Target, an RRM domain-containing protein from rosids: MPPSAPIAAPSSYVPVQNVKDNPPCNTLFIGNLGENINEEELRSLLSAQPGFKQMKILRQERHTVCFIEFEDVNSATNVHHNLQGAVIPSSGSVGMRIQYPF

Starting binder, an antibody Fv, numbered sequentially along each chain: VH: QVQLVQSGAEVKKPGSSVKVSCEASGVSLDGGAISWVRQAPGQGLEWMGGIIPVLDTTNYAQKFQGRVTITADGLTSTVYMELSRLRSEDTAVYFCARKPSTEGELIPGFDIWGQGTMVTVSA VL: DIQMTQSPSSLSASVGDRVTITCRASQSIGSYLNWYQQKPGKAPSLLIFSASSLHSGVPSRFSGSGSGTDFTLTISSLQPEDFATYYCQQGLNPPYTFGQGTKVEIK

Predicted structure:
Amino acid sequence: MPPSAPIAAPSSYVPVQNVKDNPPCNTLFIGNLGENINEEELRSLLSAQPGFKQMKILRQERHTVCFIEFEDVNSATNVHHNLQGAVIPSSGSVGMRIQYPF
Amino acid sequence: QVQLVQSGAEVKKPGSSVKVSCEASGVSLDGGAISWVRQAPGQGLEWMGGIIPVLDTTNYAQKFQGRVTITADGLTSTVYMELSRLRSEDTAVYFCARKPSTEGELIPGFDIWGQGTMVTVSA
Amino acid sequence: DIQMTQSPSSLSASVGDRVTITCRASQSIGSYLNWYQQKPGKAPSLLIFSASSLHSGVPSRFSGSGSGTDFTLTISSLQPEDFATYYCQQGLNPPYTFGQGTKVEIK
């Protein structure tokens, strides 16, 4: 059953610096989330991705990060590519930085 | 300020198991992945496996698959490594190591290491 | 598994010398290569990640180069605190294998 609110979608994309990353795996680390990111918006976007298995949003004092697991490496790689630099409306003007954590 | 503090040295008999702890001090475990790396006396470094504590997702080197178990307790900010069916060849210093998260970015290297735990396996 | 071979296994050098350590991977690892320094009785410390990126707090006399299969760690002017064992590590495919190490000793 879809949520009662519209499923979140990126409002835009910004270039993310070519960051040093770990090799592909079935898990992603997502950083560069705005201090006031709406967790439901983020969850709506990410849980709709093909192959989604689980996620954890972690609020720390000055920033929010997210770990997300997919059923397989291909699903994670697609999200790593397709959502790199995506701007979620509640994150302001910053784009997501998506990296492999292993 | 961020430190990984490991449990103390252990002396074990062949066939037994050892469980080494790695406690994060100064930050919670939700800052990244924790790996275990061992070093036999006079030898090099060997990656054993790792865990992403918040997801409880593990990745083990095939050499240790079936003998190693890595777990996390988010309440105590502690990761554990248990190695079973010990042999004399398992005598080594066991390190935990972390890939840090800095302002929403990971670097692909182990920059924070525990002090090491000597495990001696002898009859 | 990706094999990592360091050369030399050991060397003797004087303070002020330029030291070069090489690392060869058995297959291409792109730039997924890290360098660590380890002193006796201590945990390793990260010097260089992603082949050439200097980790925070590491002196600029350390540098890394290479990609693919051949990599080099250079210490431009060896200091007394640099006598240690150095390890390369590939970070491309588990198991994340290390080289056998290069011990740098005082002459």

The site spanned the target's strands, including F29, F67 and R97, and two loop segments, K20–P23 and Y100–F102. Heavy-chain CDR-H2 lay over the target's Q54–K56 and F67, CDR-H3 reached from F29 to both loop segments, and light-chain Y32 rested against N22 and P23. All structures and binding effects described here came from computation, not measurement.

The first mutant, heavy-chain G32E, left predicted binding about unchanged. The CDR-H1 glycine had only grazed the target's F67, and the glutamate found no lasting partner. A few neighboring contacts lapsed without evident cost, and the starting design remained the incumbent.

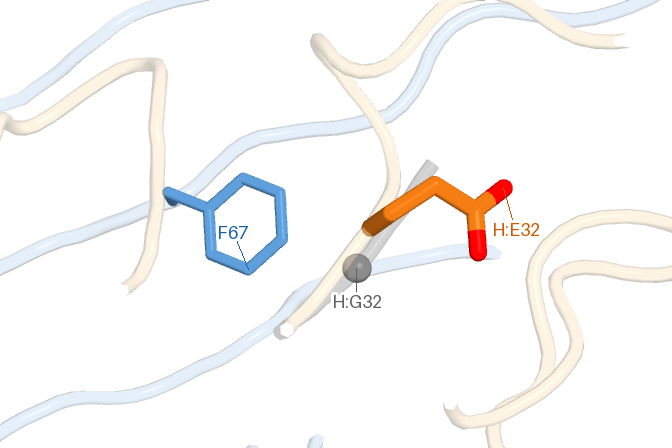
Heavy-chain G32E beside the target's F67, with the old side chain gray, the new one orange and target residues blue. The close-ups each come from a single predicted structure, whose polar contacts are dashed; the discussion ignores those that don't recur across predictions.

With heavy-chain L55Y/E105L, predicted binding came out weaker than the incumbent's. L55 had nestled among the target's Q54, M55, K56 and F67, its backbone hydrogen-bonded to Q54, while E105 had lain against R97. The mutant could not be placed reliably, so neither the larger ring nor the lost charge could be singled out.

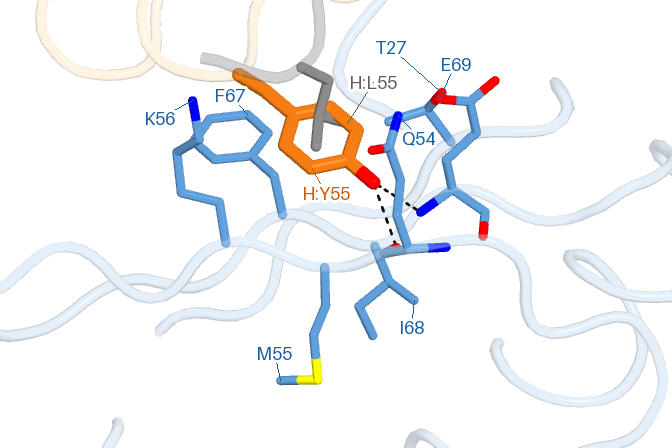
Heavy-chain L55Y among the target's Q54, M55, K56 and F67.

As a variant of the incumbent, heavy-chain L55W/light-chain Y32R was a far weaker predicted binder. Again no trustworthy pose emerged. Tryptophan may have crowded the leucine's niche, or arginine may have suited the target's N22 and P23 poorly.

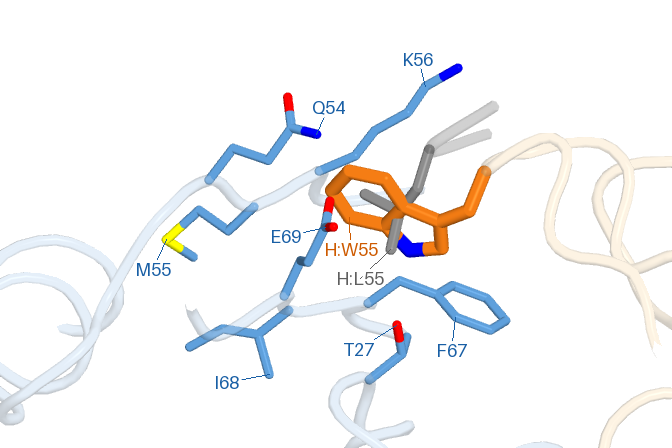
Heavy-chain L55W with the target's Q54–K56 and F67–E69.

When light-chain Y32Q was applied alone, predicted binding went down. Glutamine did not sustain the tyrosine's contacts with the target's N22 and P23, and heavy-chain hydrogen bonds to E69 and Q99 also disappeared. This loop probably favored a less polar surface to lean on.

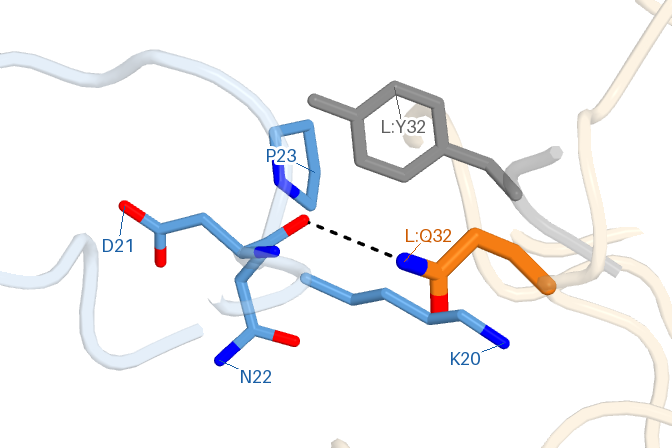
Light-chain Y32Q beside the target's K20–P23.

Next came heavy-chain S101L/light-chain G91K, which greatly helped predicted binding. The CDR-H3 serine had touched the target's F29; in a shifted pose, leucine met F67, P101 and F102, a fitting nonpolar setting. The CDR-L3 glycine had merely brushed P23, whereas lysine hydrogen-bonded to the backbone of F102. Heavy-chain E103 also settled against the target's F29 and G31. The credit could not be divided, and both replacements entered the new incumbent.

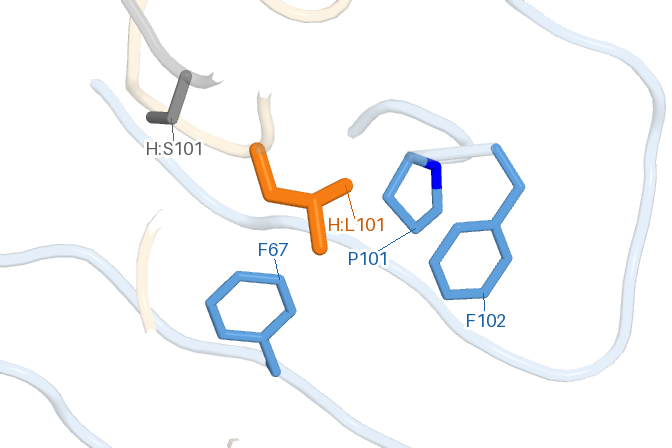
Heavy-chain S101L with the target's F67, P101 and F102, the old binder overlaid on the new pose.

With heavy-chain E103Q/light-chain Y32F, predicted binding came out far weaker. Besides touching the target's F29, G31 and V65, E103 had formed a salt bridge with R97 and a hydrogen bond to the N32 backbone. Neutral glutamine only skimmed H63 as the pose moved, and the light-chain phenylalanine kept N22 but lost P23. The missing charge was a plausible cause, though it was not tested alone.

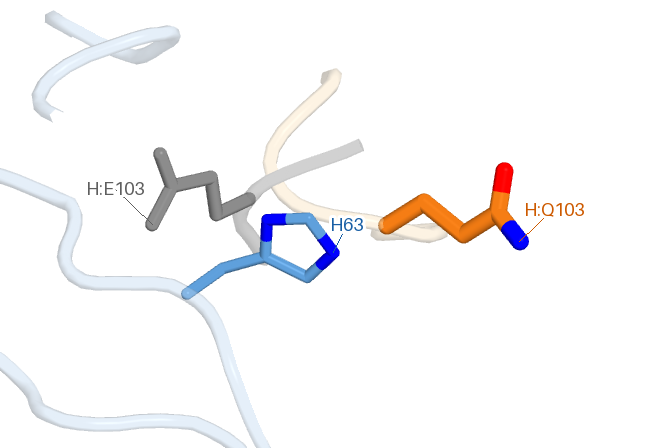
Heavy-chain E103Q near the target's H63, the old binder overlaid on the new pose.

Heavy-chain L101V/E103M was also a far weaker predicted binder than the incumbent. In an altered pose, valine retained the target's F67 and P101 but traded F102 for F29. Methionine lay against F29, I30, R97 and Q99, yet could supply neither the salt bridge nor the glutamate's hydrogen bond. Nonpolar contact apparently did not compensate, although the shorter valine may have shared the blame.

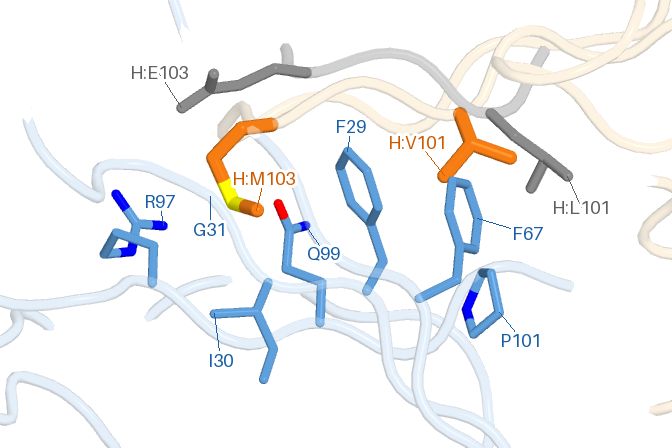
Heavy-chain L101V/E103M with the target's F29, I30, F67, R97, Q99 and P101.

When heavy-chain I52R/L106Q was introduced, predicted binding fell steeply. Arginine exchanged the isoleucine's contact with the target's F102 for contact with F67 and a hydrogen bond to the P101 backbone. L106 had covered the target's F29, Q99 and P101 and bonded through its backbone to N22; glutamine held none of these. The pose shifted, and light-chain K91 lost its hydrogen bond. Polar side chains seemed ill suited to one or both of these largely nonpolar sites.

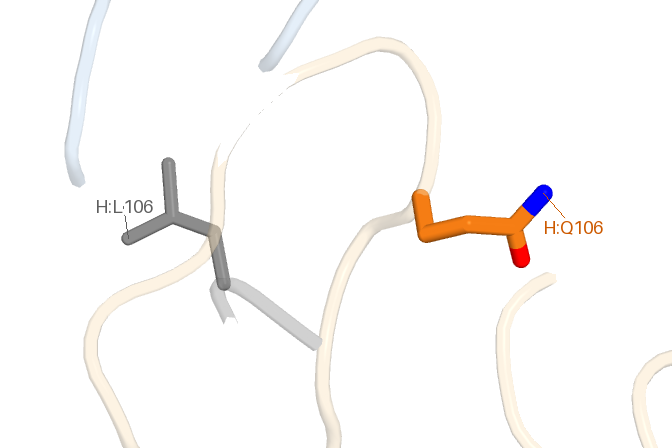
Heavy-chain L106Q, the old binder overlaid on the new pose, with no target residue near enough to draw.

The mutant heavy-chain L106P/light-chain L92S hurt predicted binding. Proline lay along the target's K20–N22 instead of F29, Q99 and P101, and, lacking a backbone NH, could not donate a hydrogen bond. Serine scarcely reached P23, which the light-chain leucine had covered. Either loss could have mattered.

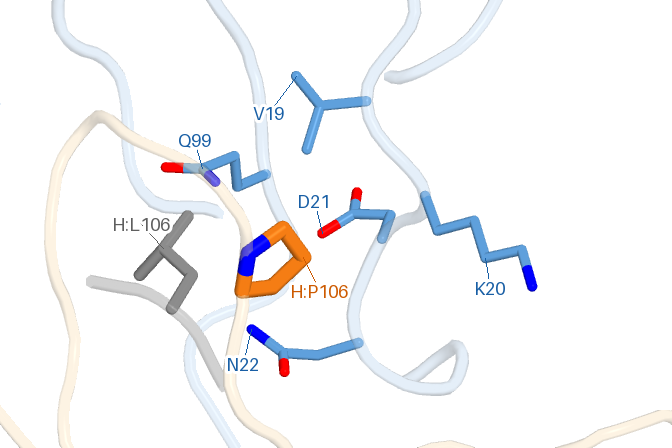
Heavy-chain L106P along the target's K20–N22 and Q99, the old binder overlaid on the new pose.

With heavy-chain P108I, predicted binding came out stronger, and the replacement was carried forward. Proline had only glanced off the target's N22 and F102, and isoleucine made no persistent contact itself. However, heavy-chain I107 now met the target's K20, and light-chain Y32 hydrogen-bonded to the D21 backbone. Removing the proline's constraint may have let CDR-H3 and its neighbors settle more favorably.

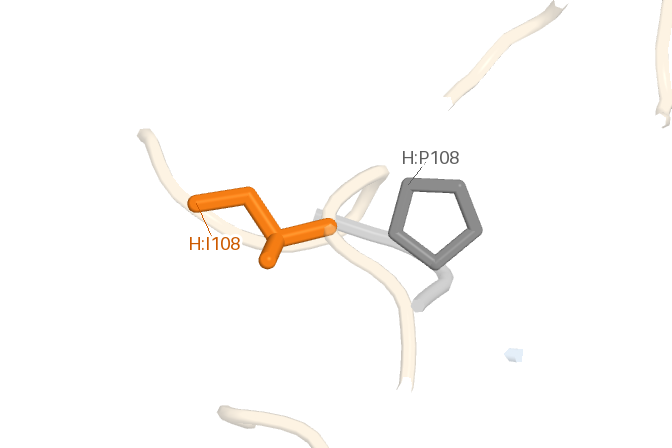
Heavy-chain P108I, the old binder overlaid on the new pose, with no target residue within drawing range.

As a variant of this incumbent, light-chain Y32M was predicted to bind about equally well and was not retained. Methionine gave up the hydrogen bond to the target's D21 and the contact with N22, but kept P23. Together with the earlier glutamine mutant, this suggested that nonpolar cover of P23 mattered more than the ring or its hydroxyl.

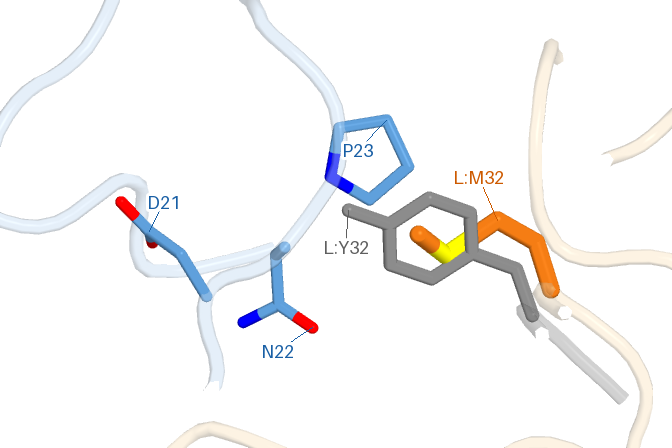
Light-chain Y32M beside the target's D21, N22 and P23.

When heavy-chain I52L was applied, predicted binding went up, giving a new incumbent. Isoleucine had touched only the target's F102, whereas leucine reached F67 as well. Heavy-chain L55 regained the target's M55 and K56, although heavy-chain L101 let go of F102. Moving the branch one carbon outward probably fitted the two aromatic rings better.

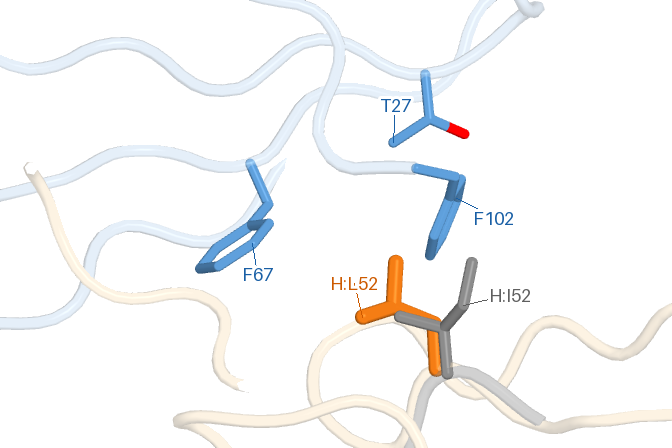
Heavy-chain I52L with the target's T27, F67 and F102.

Heavy-chain A33Y, in turn, made little difference to predicted binding and was set aside. Tyrosine pressed against the target's F102, which alanine had hardly reached, but heavy-chain L52 lost F67. One contact seemingly paid for the other.

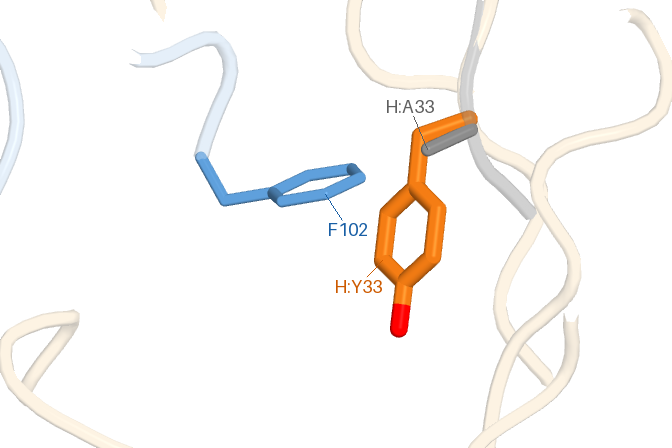
Heavy-chain A33Y beside the target's F102.

With heavy-chain T57Q, predicted binding came out about equal, and the incumbent stood. Threonine had been at the fringe of the target's Q54 and E69; the longer glutamine hydrogen-bonded to T27 and E69. Such bonds may only have replaced bonds to water, but the contacts alone did not explain the lack of gain.

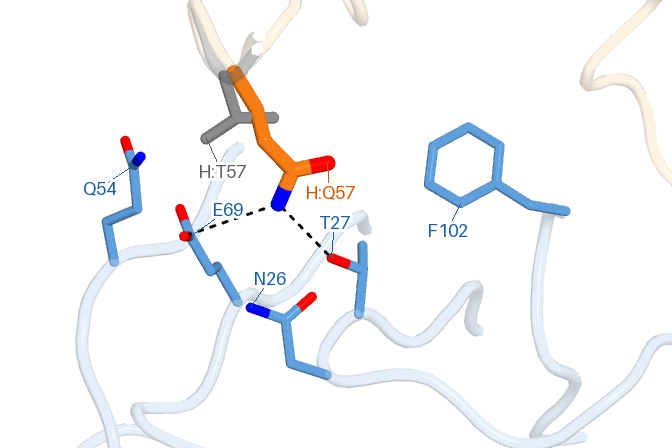
Heavy-chain T57Q with the target's T27, Q54 and E69.

Heavy-chain L52S/L101W was a far weaker predicted binder than the incumbent. Serine kept the target's F102 but lost F67. Tryptophan added F29 and Q99 to the leucine's contacts with F67 and P101, while heavy-chain L106 lost F29 and its bond to N22. The large ring may have displaced that neighbor, or the small serine may have left a gap.

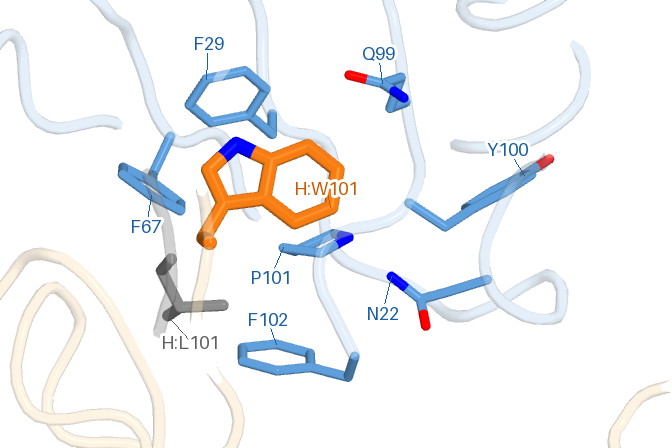
Heavy-chain L101W with the target's F29, F67, Q99, P101 and F102.

The best design overall carried heavy-chain I52L/S101L/P108I and light-chain G91K. Its interface was modelled with confidence, and it was predicted to bind far better than the starting design.

Final sequence: VH: QVQLVQSGAEVKKPGSSVKVSCEASGVSLDGGAISWVRQAPGQGLEWMGGILPVLDTTNYAQKFQGRVTITADGLTSTVYMELSRLRSEDTAVYFCARKPLTEGELIIGFDIWGQGTMVTVSA VL: DIQMTQSPSSLSASVGDRVTITCRASQSIGSYLNWYQQKPGKAPSLLIFSASSLHSGVPSRFSGSGSGTDFTLTISSLQPEDFATYYCQQKLNPPYTFGQGTKVEIK

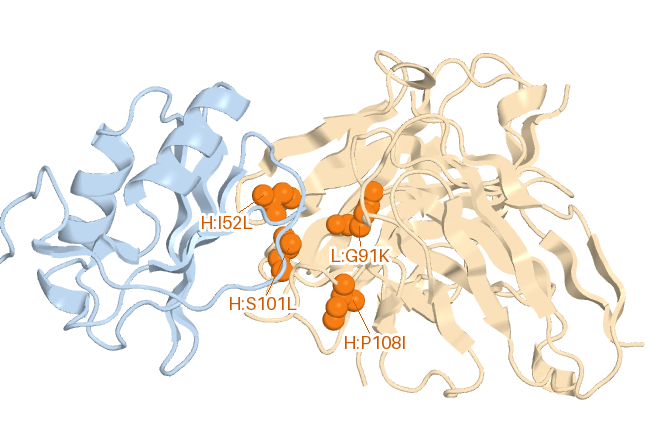
The final complex, with the target pale blue, the binder pale orange and side chains differing from the start as orange spheres.

The predictions favored medium-sized aliphatic side chains over this target's exposed rings: leucines at heavy-chain 52, 55, 101 and 106, together covering F29, F67, P101 and F102. Around them, the preferred design placed heavy-chain E103 against the target's R97, light-chain K91 at the F102 backbone, and tyrosine at light-chain 32 over P23, where methionine served about as well. Isoleucine was favored over proline at heavy-chain 108, apparently indirectly, while added contacts from heavy-chain 33 and 57 brought no predicted gain.

The predictions argued against glutamine at light-chain 32. Less certainly, because these replacements came in pairs, they also disfavored, in the heavy chain, large aromatics at 55 or 101, polar residues at 52 or 106, proline at 106, and loss of the negative charge at 103.